# Recognition of a leucine-rich repeat protein by a minibinder

The target is a leucine-rich repeat domain-containing protein from Enterococcus faecalis, and the sequence used here may be only one domain of it.

Target sequence: MIGSISFPDAINGKPITHIGNKSGVYPFRLAKLDGHLRLPNKLQYVGYDSFLSCIFEGELKLPSTLTYIDNRAFRDSKFIKSIEFPNALEYVGTDSFMYSKFSGNLIINNSLKEIGNRAFYSSEFEKVINNRKDLMIQSQSIRLEDNTYYTL

The site lies in loops near the N-terminus of this sequence, where nonpolar side chains mingle with polar ones and exposed backbone. The binder is a 66-residue miniprotein.

Starting binder: MDLEKVLTKGKKNKNGVRIYETEDGRFVFAIPKEKDDTVTLYLPAVSEDVDKELDELVKIFKEENK

Co-folded model of the target and the binder:
């Protein structure tokens, strides 16, 4: 498959709520995906390493039901436009967006409960719109379009 | 990769798990969670022994669901 990764919303009428992965497996590492990532519309969980090193020419749209992004899920990934954390999102794991690059903004939701260690380390965004300034984001982790670093 | 097309073509069922093969010869496993009528999808992986990998994934799935 070249271009896009598109998941159906359901299998035999049962919604896909979890994208799991097996330890030591990097399903799309080094894949050139010049299209879009379309996630199931009732997805609740993205497993560790699921989209590690994925380079898309599209927007990452997180479903409104998503509660949990596990460790390294989008490490070293690239997307265009902004990413908005949905209101149901409670946890982003360790290294989850480490080395990631988005051409738009990072928009952090009001309901986020935990930001894992190094979640945004060495990442790039246009701007950060952070509704949870009480949660720690390491200084000098996020480079902005003006070549400054995001600070609380 | 159009997983919607892959997941409509899958034929094999074993132990309640649906097993699908991608065009590049990898396997995707769909494990239903009967308790809440949902599916956990395990992403494409190369497997030399699909039956053994299925057994391992079922164990991981059961641990993750209690």
């Amino acid at each position: 498959m070249i271009g896009s990764i598109s998941f159906p919303d359901a299998i035999n009428g049962k919604p896909i709520t979890h994208i799991g992965n097996k330890s030591g497996v990097y399903p799309f590492r080094l894949a050139k995906l010049d299209g879009h990532l379309r996630l199931p519309n009732k997805l609740q969980y993205v497993g560790y390493d699921s989209f590690l090193s994925c380079i898309f020419e599209g927007e990452l749209k997180l479903p409104s039901t998503l509660t949990y992004i596990d460790n390294r899920a989008f490490r070293d990934s690239k997307f265009i436009k902004s990413i908005e954390f949905p209101n149901a999102l409670e946890y982003v794991g360790t290294d989850s967006f480490m080395y990631s690059k988005f051409s738009g903004n990072l928009i952090i939701n009001n309901s986020l409960k935990e930001i894992g260690n190094r979640a945004f380390y060495s990442s790039e965004f246009e701007k950060v719109i952070n509704n949870r300034k009480d949660l720690m984001i390491q200084s000098q982790s996020i480079r902005l379009e003006d070549n400054t670093y995001y600070t609380l | 990769m159009d997983l919607e097309k892959v997941l409509t073509k899958g034929k094999k069922n074993k132990n309640g798990v649906r097993i699908y093969e991608t065009e590049d010869g990898r396997f995707v496993f769909a494990i239903p969670k009967e308790k809440d009528d949902t599916v956990t999808l395990y992403l494409p992986a190369v497997s030399e022994d699909v039956d053994k990998e299925l057994d391992e994934l079922v164990k991981i799935f059961k641990e993750e669901n209690k």

All structures and binding effects described here come from computation, not from experiment.

At the start, the binder's third strand runs along the target, with V39, L41 and L43 making backbone hydrogen bonds to the stretch from P15 to G20. The binder's N-terminus and first helix meet target S4, S6, F7, P8, I11 and F28. Each mutant is made from, and compared with, the best design so far, called the template.

## L43→I

With L43→I, predicted binding drops sharply. In this template, the strand 3 leucine rests against target F7, I19, P27, F28 and S50, and its backbone bonds to G20. The mutant cannot be placed reliably on the target. Isoleucine is just as nonpolar but branches nearer the backbone, a shape that may fit poorly in this particular arrangement.

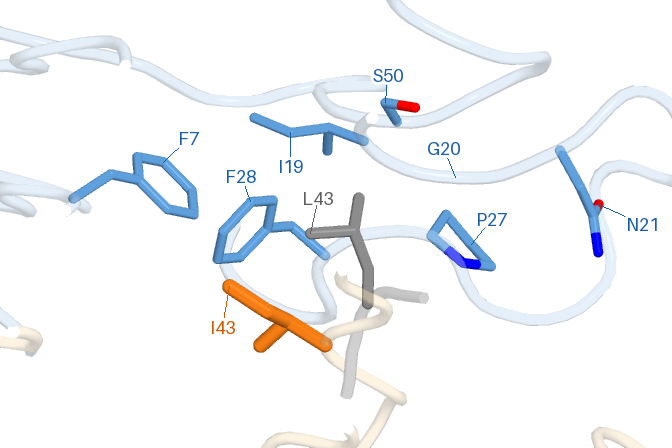
L43→I near target F7, I19, P27 and F28, with the old side chain in gray, the new one in orange and target residues in blue. In every panel, a dashed line is a polar contact in that particular model; the discussion ignores those that don't recur across predictions.

## Y20→E

Consider Y20→E, which greatly lowers the computed affinity. The tyrosine, on binder strand 1, only grazes target I11, yet with glutamate no dependable complex emerges. So slight a contact hardly explains the loss. The ring may support the binder's own fold, or a charge may be unwelcome near I11.

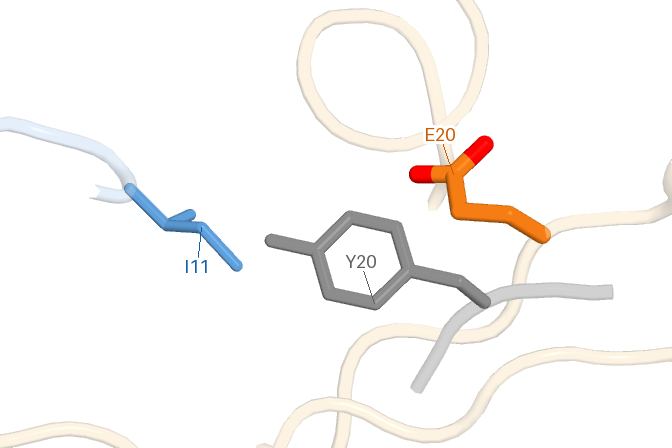
Binder Y20→E beside target I11.

## R26→Q

R26→Q hurts modelled binding badly. From binder strand 2, arginine donates a hydrogen bond to the backbone of target P27, whereas glutamine merely brushes that residue. Glutamine is also a donor, but it is shorter and uncharged, so reach or charge probably matters here.

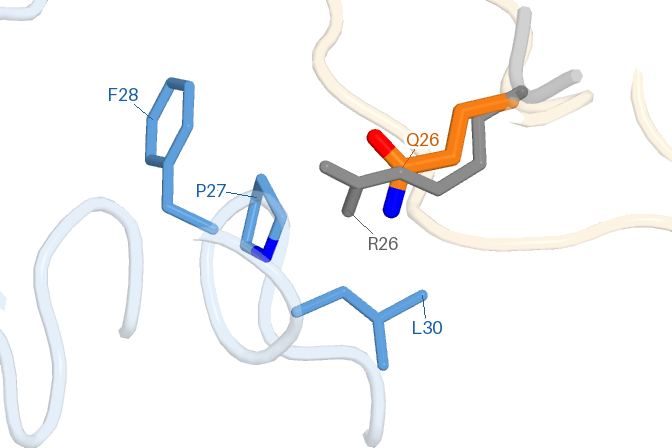
Binder R26→Q with target P27, F28 and L30.

## P44→L

Against the template, the P44→L mutant loses on predicted affinity. The strand 3 proline lightly touches target V25, P27 and F28, and leucine keeps only a faint contact with P27. Elsewhere, binder M1 trades target F28 for I2, and binder D37 loses its salt bridge to target K14, which binder E34 now leans on. The extra nonpolar bulk seems to disturb the interface without finding a surface to cover.

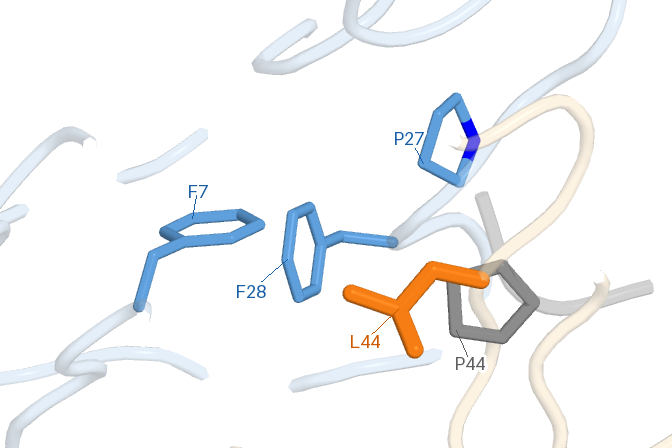
Binder P44→L with target F7, P27 and F28.

## L3→R

By the model's reckoning, the L3→R mutant is a much weaker binder than the template. Leucine, in the first helix, lies against target F7 and bonds through its backbone to S6. Arginine sits by target G3 and S4 instead, and the binder shifts, losing the backbone bonds from its M1 to target S4 and S6. New contacts, including a hydrogen bond from binder E56 to target Y26, do not compensate. A nonpolar side chain on F7 probably holds this end in register.

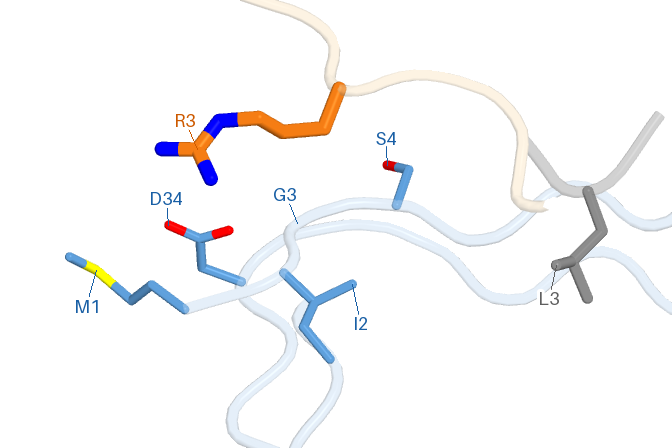
L3→R near target I2, G3 and S4, with the old binder overlaid on the new pose.

## E4→K/L43→I/P44→R

Given E4→K/L43→I/P44→R, expected binding falls steeply. The edits reverse the charge of a helix 1 residue that touches target S6 and P8, reshape the side chain against F7 and F28, and put a long cation in place of proline. No trustworthy pose results. L43→I alone is damaging in this template, so the mutant says little about the other edits.

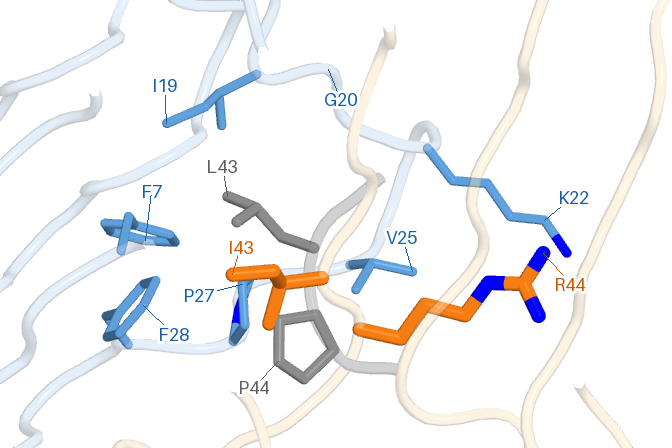
The binder's L43→I and P44→R near target F7, V25, P27 and F28.

## E4→F/V39→S/L41→M

With E4→F/V39→S/L41→M, the computed affinity is much lower. In the template, E4 meets target P8, V39 nestles among I11, K14 and I16, and L41 covers F7 and I16. The mutant has no well-defined placement. Serine gives up nonpolar surface, methionine is more flexible than leucine, and phenylalanine adds bulk to the helix, but their effects cannot be separated.

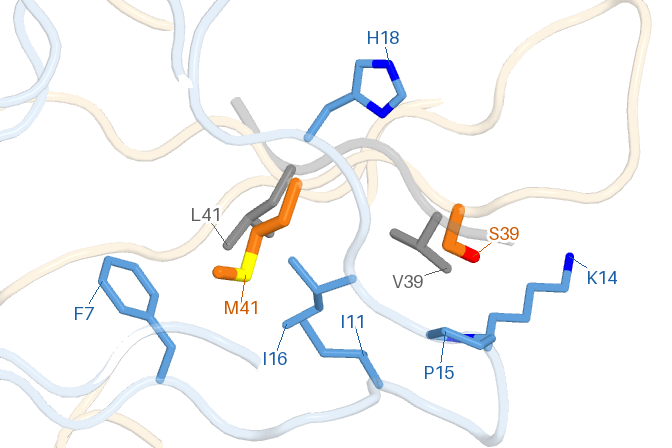
The binder's V39→S and L41→M near target F7, I11, K14 and I16.

## R26→E

R26→E does heavy damage to predicted binding, and the model settles on no convincing complex. Glutamate cannot donate the hydrogen bond that arginine gives to target P27, and its negative charge would sit badly near a backbone carbonyl. Together with the glutamine result, this suggests a preference for a long, positive donor.

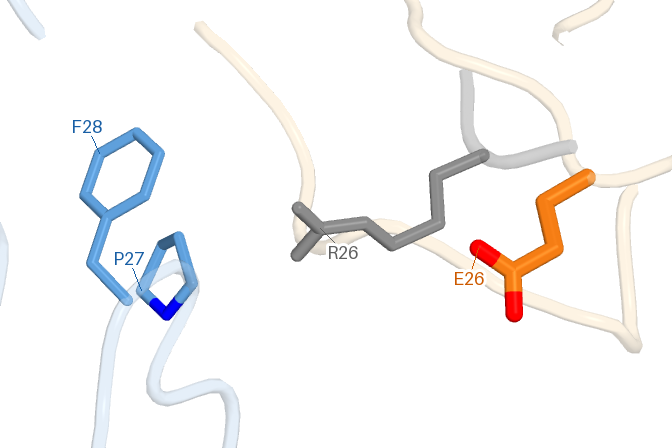
R26→E near target P27 and F28, with the mutant overlaid on the earlier design's pose.

## R18→Q/E34→S/P44→I

The R18→Q/E34→S/P44→I mutant trails the template by a wide margin in modelled affinity. All the original side chains are peripheral: R18 on strand 1 skims target I11 and N12, E34 on strand 2 skims K14, and P44 lies by P27 and F28. Even so, the mutant's position is uncertain. These light contacts do not account for the result, and no single edit can be blamed.

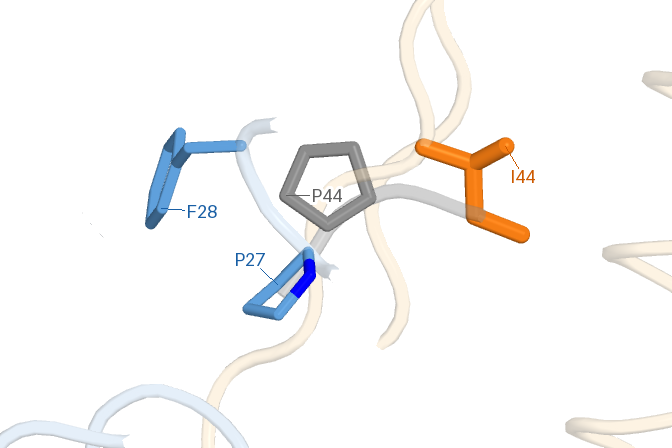
Binder P44→I beside target P27 and F28.

## N15→K/P44→R/A45→M

The model rates N15→K/P44→R/A45→M a stronger binder than the template. Where proline made only glancing contacts, R44 hydrogen-bonds to the backbone of target G24 and V25, and both bonds to and lies against Y26. Where alanine just reached target V25, M45 covers F28 and makes a backbone bond to P27. Binder position 15, in a loop, has no lasting target contact with either side chain.

The pose shifts as well. Binder M1 moves from target F28 to I5, binder P32 gains I11, and the salt bridge from binder D37 to target K14 disappears. The gain plausibly comes from strand 3 gripping a further stretch of loop, although no edit is isolated. All three are carried forward in the new template.

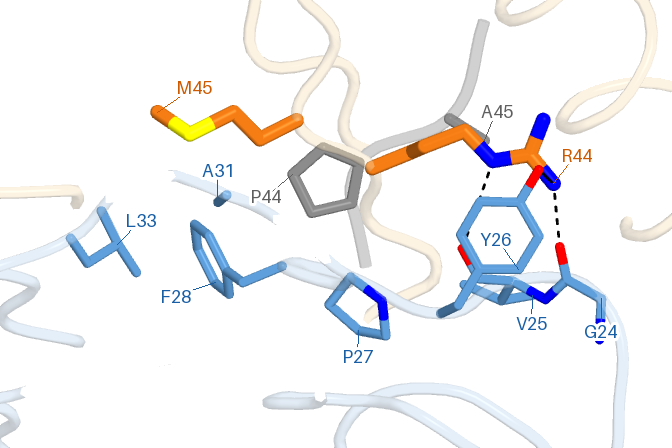
The binder's P44→R and A45→M with target G24, V25, Y26, P27 and F28.

## E53→Y

Predicted binding declines sharply with E53→Y. The glutamate, in binder helix 2, has a marginal contact with target Y26, and tyrosine finds no stable partner. Binder Y42 gains target N21, but L41 loses I19 and R44 loses its bond to G24. The harm may be indirect, through an unsettled strand 3, though these changes are modest for so large a loss.

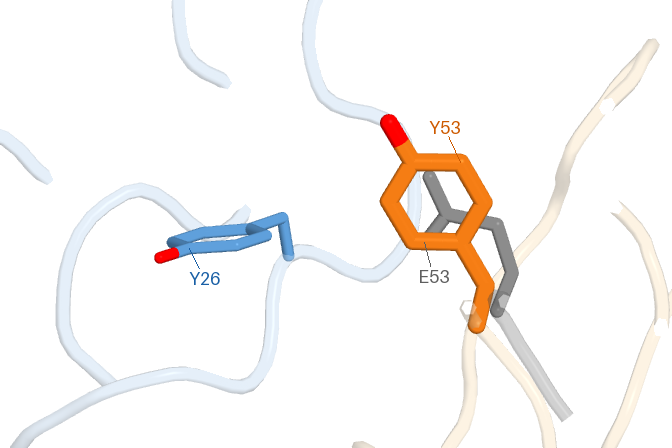
Binder E53→Y beside target Y26.

## R26→M/R44→W/E64→I

Consider R26→M/R44→W/E64→I, whose expected affinity is far below the template's. R26 now lies loosely by target I2, A31, K32 and L33, R44 bonds to G24, V25 and Y26, and E64 on helix 2 bonds to N21. With all of them made hydrophobic, no credible pose is found. Lost hydrogen bonding is a likely cause, but the share of each edit is unknown.

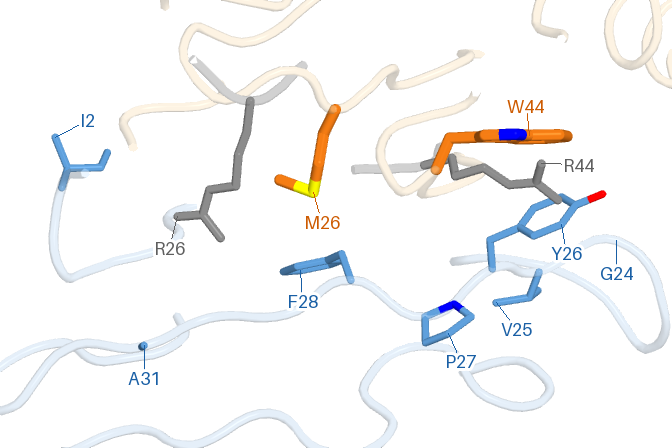
The binder's R44→W and R26→M near target I2, G24, V25, Y26 and A31.

## L7→R/R26→L/E56→N

L7→R/R26→L/E56→N hurts computed binding. Leucine 7, in helix 1, covers target P8 and I11, while arginine there makes no persistent contact. The other edits add contacts: L26 reaches target F28, and N56 on helix 2 hydrogen-bonds to Y26, which glutamate only neared. Binder D37 regains its salt bridge to target K14, but P32 leaves I11 and E34 loses a bond to N12. Uncovering P8 and I11 may outweigh the gains, though the edits are not tested apart.

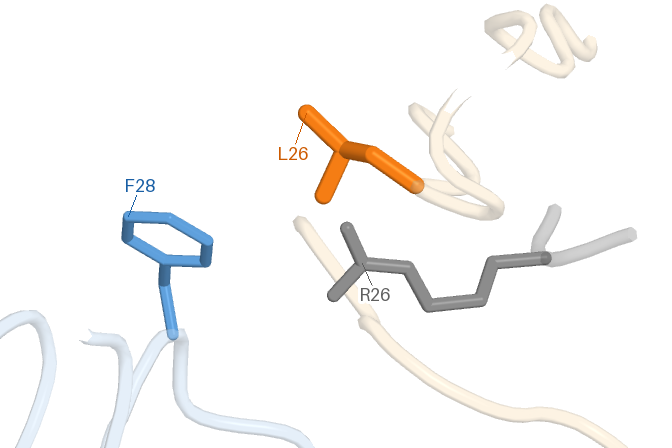
R26→L beside target F28, with the old binder overlaid on the new pose.

## L41→E

Against the template, the L41→E mutant loses heavily on predicted affinity. This leucine, in the middle of strand 3, sits among target F7, I16 and I19 while its backbone bonds to H18 and G20. Glutamate yields no reliable complex, probably because burying a carboxylate among nonpolar groups strips away its water and offers nothing in return.

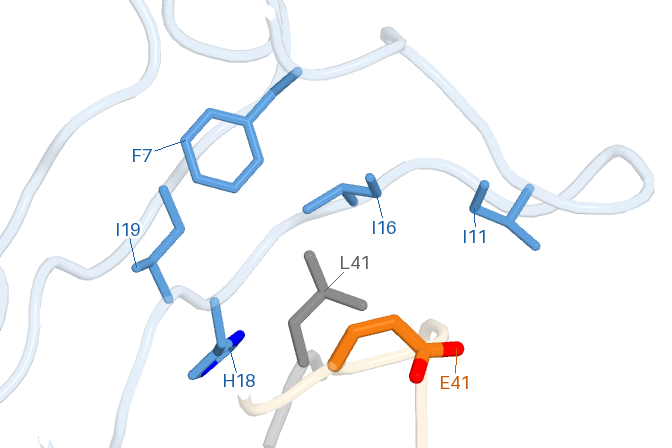
Binder L41→E among target F7, I11, I16, H18 and I19.

## L41→R

By the model's estimate, L41→R also makes a far weaker binder, again without a definite pose. Arginine has a longer hydrocarbon stem, but it still brings a charged tip toward target F7, I16 and I19. Since both charges fare badly, the patch appears to need a nonpolar partner.

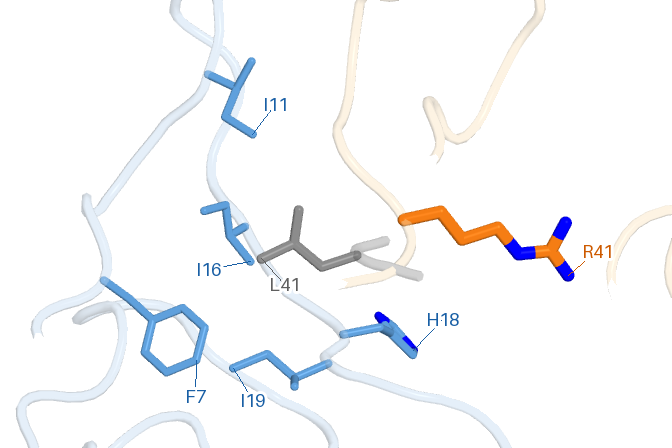
L41→R near target F7, I16 and I19, with the mutant overlaid on the earlier design's pose.

## L43→I alongside R44 and M45

Given L43→I in the present template, predicted binding rises, and the edit is kept. Leucine and isoleucine both rest on target P27 and F28. Binder L41 loses its contact with target I19 and R44 its bond to Y26, so the contacts do not explain the gain.

The same edit is very costly in the starting design, where leucine also meets target F7, I19 and S50. In the shifted pose, position 43 may be less confined, leaving room for a β-branched residue that favors strand geometry. An edit's value can depend on its neighbors.

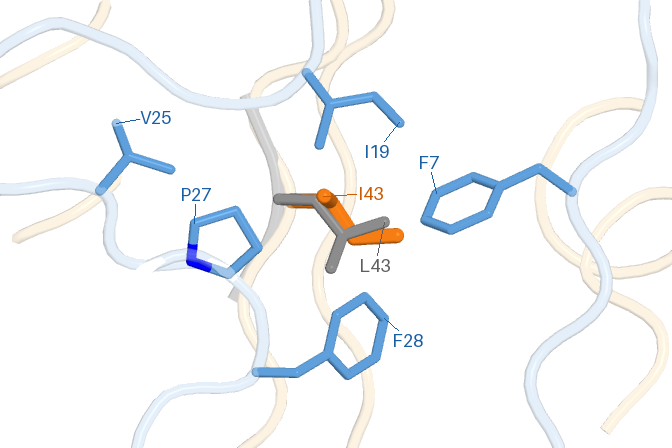
Binder L43→I with target F7, I19, V25, P27 and F28.

## The resulting design

The best design overall carries N15→K/L43→I/P44→R/A45→M. It is predicted to bind far better than the starting design, and its interface is modelled with confidence.

Final binder: MDLEKVLTKGKKNKKGVRIYETEDGRFVFAIPKEKDDTVTLYIRMVSEDVDKELDELVKIFKEENK

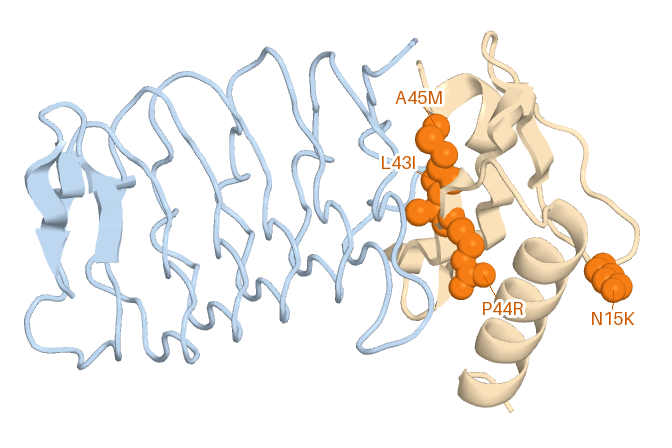
The whole final complex, with the target in pale blue, the binder in pale orange and side chains that differ from the start as orange spheres.

## What this target wants from a binder

The predictions favor a strand that pairs with the target's backbone from P15 to G20 and presents nonpolar side chains: binder V39 toward target I11 and I16, and L41 toward F7 and I16. Binder position 43 suits an aliphatic residue on target P27 and F28, with isoleucine preferred only in the template bearing K15, R44 and M45. Arginine at 44, bonding to the backbone of target G24 and V25, and methionine at 45, covering F28 and A31, extend the interface, although their benefit is seen only as part of a group.

Around this strand, the modelled interface relies on binder L3 against target F7, and probably on L7 against P8 and I11. Arginine is favored at binder position 26, where it finally bonds to the backbone of target I2 and A31. Binder E34 pairs with target N12 and K14, and E64 with N21, though neither is tested alone.

The predictions argue against either charge at binder position 41, arginine at 3, glutamine or glutamate at 26, and leucine at 44. They also disfavor Y20→E and E53→Y, a reminder that a residue with little target contact is not necessarily free to change.